Editing a nanobody against a Pseudonocardia PASTA domain protein

A phenylalanine sits in a loop of the target, just past a helix rich in glutamine, offering an aromatic ring in a largely polar neighborhood. The target is a PASTA domain-containing protein from Pseudonocardia, possibly a single domain of it, and the binder is a nanobody. All structures and binding outcomes here are computed, and none is measured.

Target sequence: MPRRRIALALLAVAGIAGCASSGPTWTMPDVVGQNLQAAQDAVQQPTGFEVRVTTRDLSGADRTQVEDVEWRVCTQTPEPGAEITRESMVDLGVVRQAEDC

Starting nanobody: QVQLQESGGGLVQPGGSLRLSCAASGSISNINPMGWYRQTPGNQRELVATISSSGSTYYADSLKGRFTISRENAENTVYLQMNSLKPEDTAIYYCKYVQRLSVGINEDYWGQGTQVTVSS

Residues are numbered sequentially along each chain, without an antibody numbering scheme. At the start, the binder's Pro33, Thr50 and Val98 surround the target's Phe49, while its Tyr37 and Lys96 hydrogen-bond to the backbone of the target's Gly48. CDR2 lies along the target's Gln45, and Arg100 in CDR3 bonds to the target's Gln40. Each candidate is built on the current lead, initially this design, and compared with it.

1. S54K/Y58H/G104S is predicted to leave the binder's hold on the target looser than the current lead's. In the lead, Tyr58 of CDR2 rests against the target's Gln45 and Pro46, whereas Ser54 of CDR2 and Gly104 of CDR3 only graze the target. The candidate cannot be placed reliably. Histidine's smaller ring may cover less surface, but the edits cannot be judged separately.

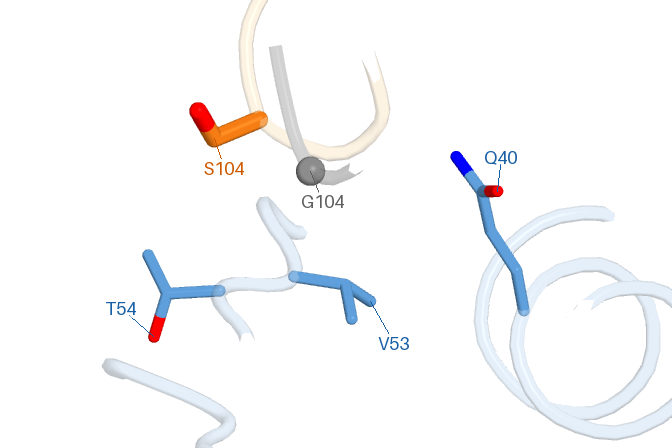
G104S near the target's Gln40, Val53 and Thr54, with the old side chain gray, the new one orange and target residues blue. In every panel, a dashed line is a polar contact in that particular model; the text goes by what most predictions agree on, which may be fewer bonds.

2. The P33F/Y58Q/G104Y variant is expected to be much less able to bind the target. It puts large rings in place of Pro33, the CDR1 residue against the target's Phe49, and the tiny Gly104, while removing the ring at 58. No dependable binding geometry emerges. Crowding and lost packing are both plausible causes.

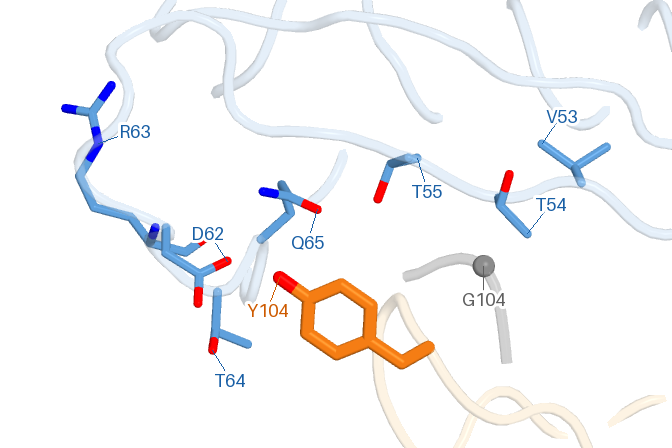
G104Y, with the variant laid onto the earlier design's pose, near target residues including Val53, Thr54 and Asp62.

3. Grafting P33I onto the current lead greatly loosens its predicted grip. Proline sits snugly against the target's Phe49, but with isoleucine the binder's position becomes uncertain. Both are nonpolar, so the inference is that shape matters here, and a larger, branched side chain fits poorly.

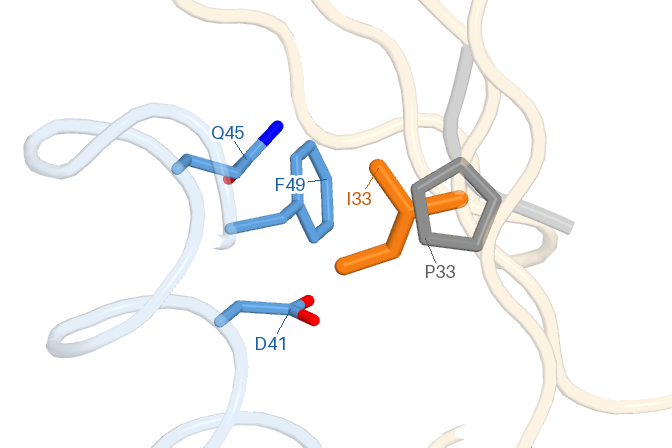
P33I beside the target's Asp41, Gln45 and Phe49.

4. V103Q yields a much tighter binder in the prediction. Val103 in CDR3 only skims the target's Gln40, Thr55, Gln65 and Asp68, whereas Gln103 forms a backbone hydrogen bond with the target's Arg52. The binder's Ile105 now also leans on Arg52, and its Asn106 bonds to the backbone of the target's Phe49. A polar residue may let CDR3 settle better on this polar surface. This candidate becomes the current lead.

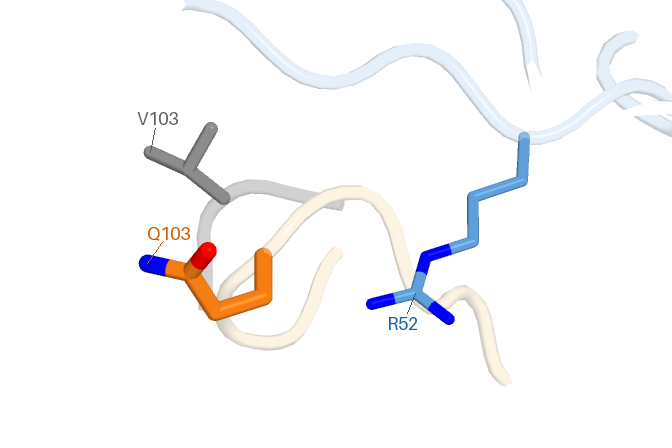
V103Q and the target's Arg52, with the old binder laid onto the new pose.

5. With S52D, the modelled association deteriorates sharply. Ser52 in CDR2 lies against the target's Gln45. Aspartate keeps that contact but brings a negative charge close to the target's Asp41, and repulsion probably explains the loss. The binder shifts, and although it picks up other contacts, its Ser54 no longer bonds to Asp41, nor its Gln103 to the target's Arg52.

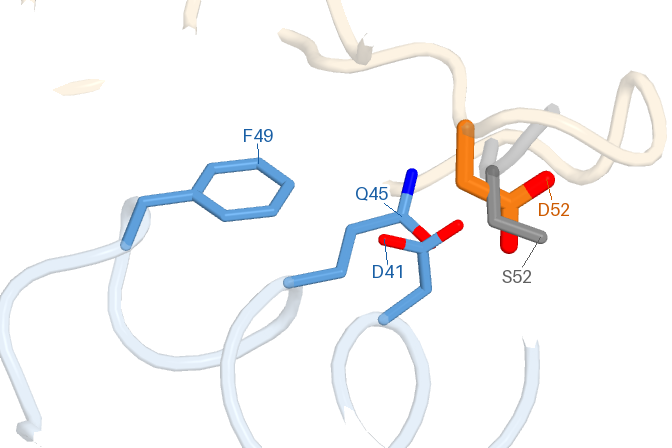
S52D among the target's Asp41, Gln45 and Phe49.

6. P33V/V98W/G104Y leaves the predicted hold far looser. Val33 and Trp98 still meet the target's Phe49, the tryptophan also reaches the target's Gln44, and Tyr104 makes only glancing contact. The binder moves, gaining bonds through Tyr37 and Arg100 but losing CDR2 contacts with the target's Gln45 and Asp41. The combined bulk may lever CDR2 off the helix.

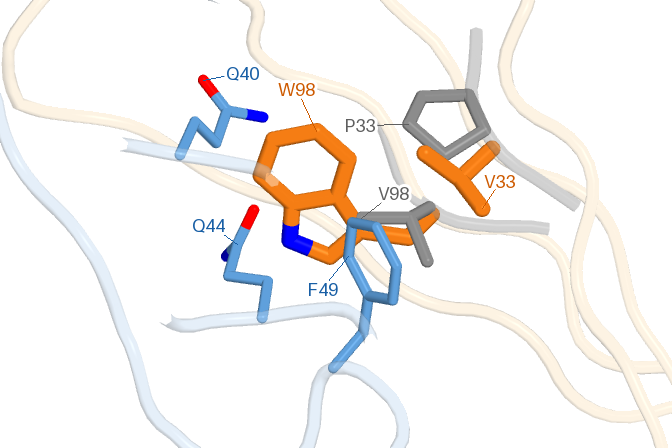
V98W and P33V near the target's Gln40, Gln44 and Phe49, with the old binder laid onto the new pose.

7. The I105Q variant is predicted to be about as able to bind as the current lead. Glutamine at this CDR3 position lies against the target's Arg52 just as isoleucine does, which suggests that the contact does not need a hydrophobic side chain. The lead keeps Ile105.

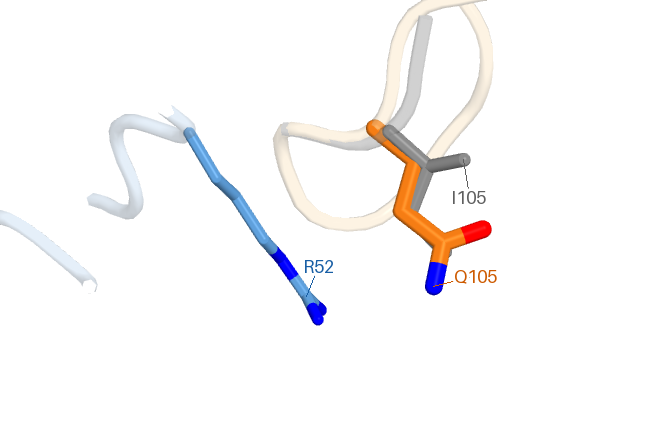
I105Q next to the target's Arg52.

8. Introducing K96T severely loosens the computed grip. Lys96 in CDR3 hydrogen-bonds to the backbone of the target's Gly48, and with threonine the model settles on no clear arrangement. Lysine's long side chain and charged tip suit a backbone carbonyl, and threonine is probably too short to substitute.

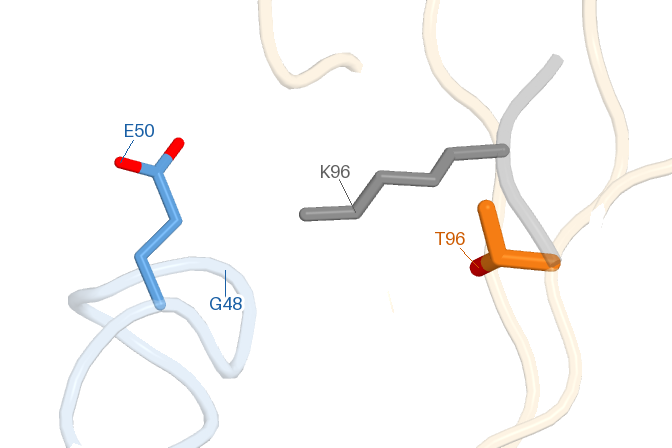
K96T near the target's Gly48 and Glu50.

9. S53Q, applied to this binder, yields tighter predicted binding. Neither serine nor glutamine at this CDR2 position touches the target consistently, so the contacts do not explain the gain. The candidate becomes the current lead, carrying S53Q/V103Q.

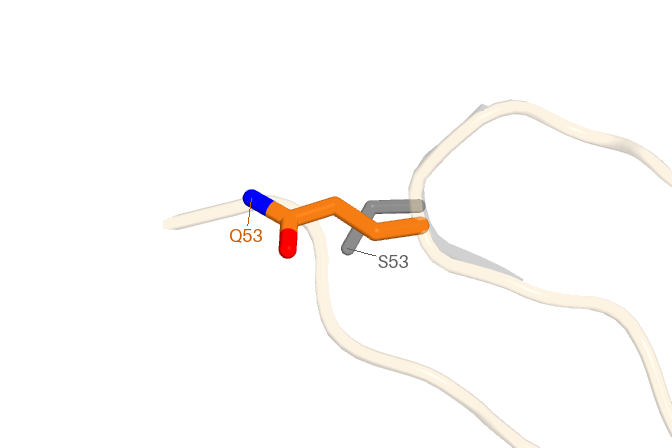
S53Q, with no target residue close enough to be drawn.

10. With P33V, the predicted association falls off steeply. Proline's contact with the target's Phe49 gives way to a complex that cannot be modelled with confidence. Valine, like isoleucine, branches right next to the backbone, which may be awkward in this spot.

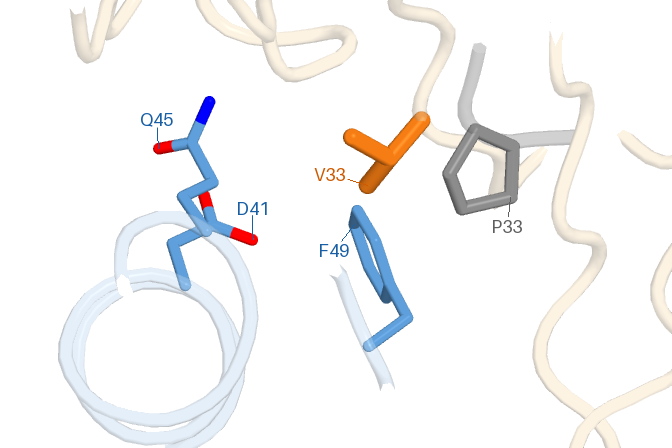
P33V beside the target's Asp41, Gln45 and Phe49.

11. G104S leaves the hold looser in the model. Gly104 only brushes the target's Arg52 and Val53. Serine makes a backbone hydrogen bond with Arg52, but the binder's Gln103 and Ile105 both lose their contacts with that arginine. In this setting, the new bond seems not to repay what its neighbors give up.

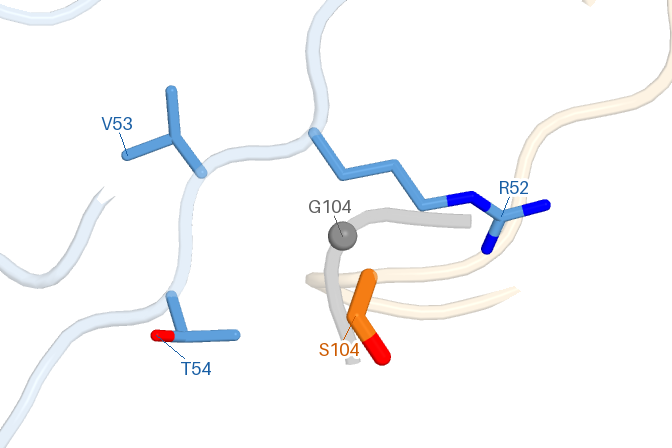
G104S near the target's Arg52, Val53 and Thr54.

12. The T57L/V98N/R100T variant is expected to bind far less well. In the lead, Thr57 of CDR2 is marginal to the interface, Val98 sits against the target's Phe49, and Arg100 now bonds to the target's Gln44. The candidate has no trustworthy placement. Asparagine is a less natural partner for the ring and threonine lacks arginine's reach, though no edit is isolated.

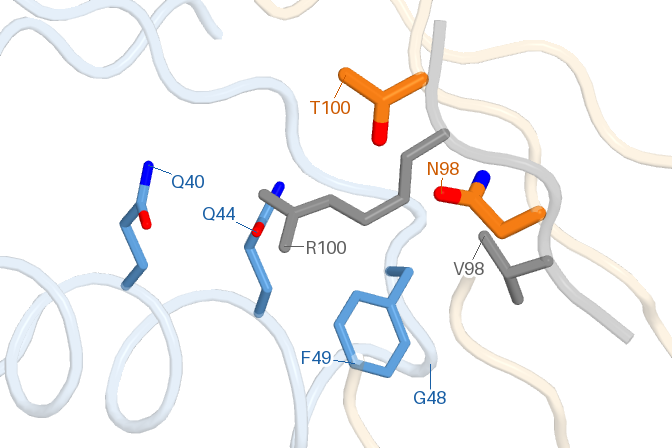
V98N and R100T near the target's Gln40, Gln44, Gly48 and Phe49.

13. Adding N32R to the current lead loosens its predicted grip. This CDR1 position makes no lasting contact with the target as either asparagine or arginine, so the contacts leave the loss unexplained.

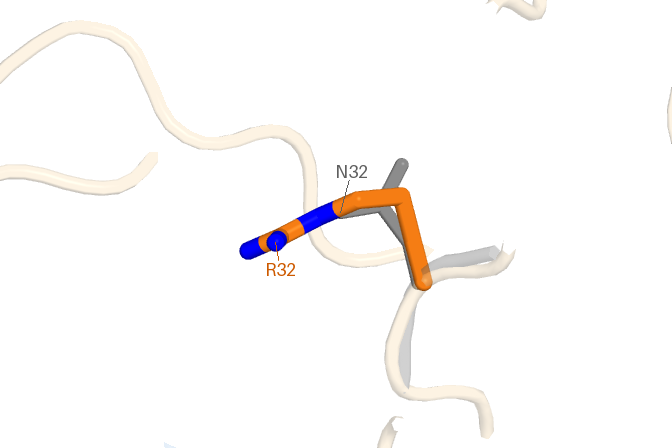
N32R, with no target residue close enough to be drawn.

14. P33A/T57L/G104S yields a much looser binder by prediction. Ala33 keeps the contact with the target's Phe49, Leu57 stays peripheral, and Ser104 rests on the target's Thr54. The binder's Tyr37 gains a bond to the target's Gly48, but Gln103, Ile105 and Asn106 let go of the target's Arg52 and Phe49 backbone. CDR3 appears to give up its anchorage for too little in return.

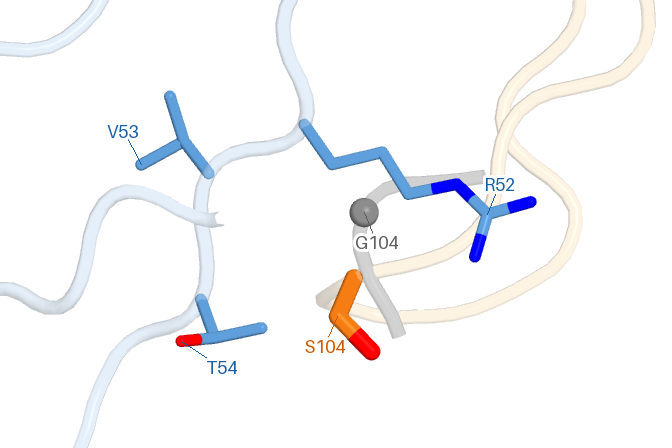
G104S near the target's Arg52, Val53 and Thr54.

15. With Y58H/V98L/R100T, the computed association deteriorates greatly. The edits alter the binder's contacts with the target's Gln45 and Pro46, Phe49, and Gln44, respectively, and no reliable complex results. Each edit is a possible cause, since all replace residues that engage the target.

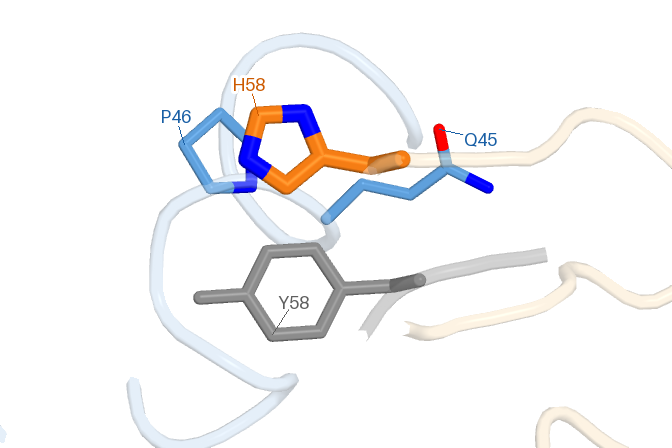
Y58H beside the target's Gln45 and Pro46.

16. N32R/P33A/G104S is predicted to leave the hold tighter. Unlike the unengaged Asn32, Arg32 forms a salt bridge with the target's Asp41, bonds to its Gln44 and lies against its Phe49. Ala33 keeps touching that ring, and Ser104 meets the target's Thr54. The binder's Arg100 pairs with the target's Asp68 and its Tyr37 bonds to the target's Gly48, while Ser56 releases Asp41 and both Gln103 and Ile105 leave Arg52. N32R and G104S each lower predicted binding alone, so the gain belongs to the combination, perhaps because alanine makes room for the arginine. This candidate becomes the current lead.

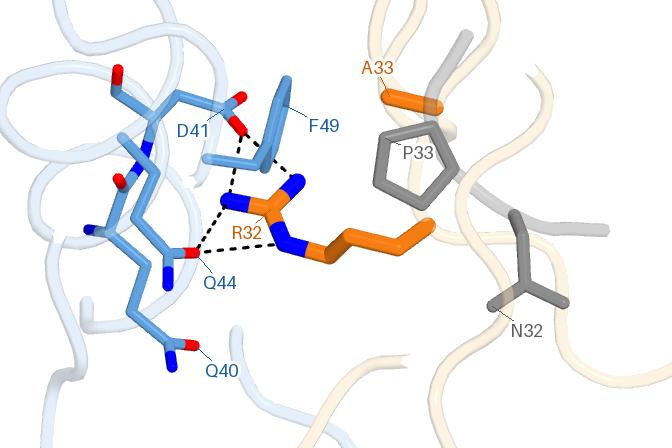
N32R and P33A among the target's Gln40, Asp41, Gln44 and Phe49.

The best design overall carries N32R/P33A/S53Q/V103Q/G104S. It is predicted to bind far better than the start, with moderate confidence in the modelled interface.

Final nanobody: QVQLQESGGGLVQPGGSLRLSCAASGSISNIRAMGWYRQTPGNQRELVATISQSGSTYYADSLKGRFTISRENAENTVYLQMNSLKPEDTAIYYCKYVQRLSQSINEDYWGQGTQVTVSS

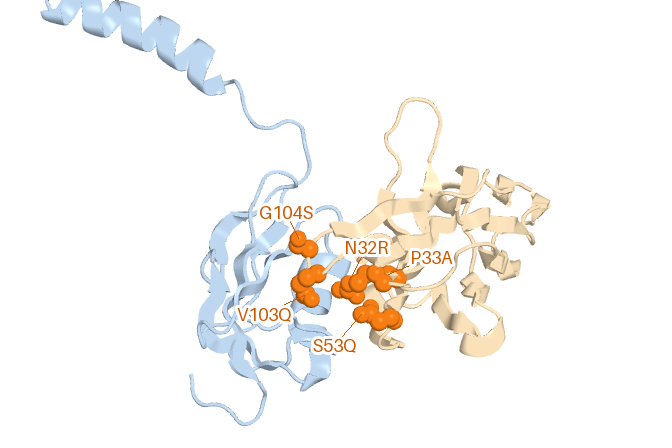
The whole final complex, with the target pale blue, the binder pale orange and side chains that differ from the start as orange spheres.

The predictions favor a binder that cradles the target's Phe49 with compact side chains: proline at 33, or alanine when accompanied by Arg32 and Ser104, together with Thr50 and Val98. Beside the ring, the backbone of the target's Gly48 takes hydrogen bonds from the binder's Tyr37 and the long Lys96. Along the target's helix, small neutral hydroxyl residues at binder positions 52, 54 and 56 suit Asp41 and Gln45, and Tyr58 covers Gln45 and Pro46. Arginines at 32 and 100 complement the target's Asp41 and Asp68 in the final combination. Glutamine is favored at 103 and, for reasons the contacts do not show, at 53, while 105 accepts isoleucine or glutamine.

The predictions disfavor a negative charge at 52, valine or isoleucine at 33, a short threonine at 96, and N32R or G104S alone. Every candidate that replaces Tyr58, Val98 or Arg100 also fares worse, although those edits are only tried in groups.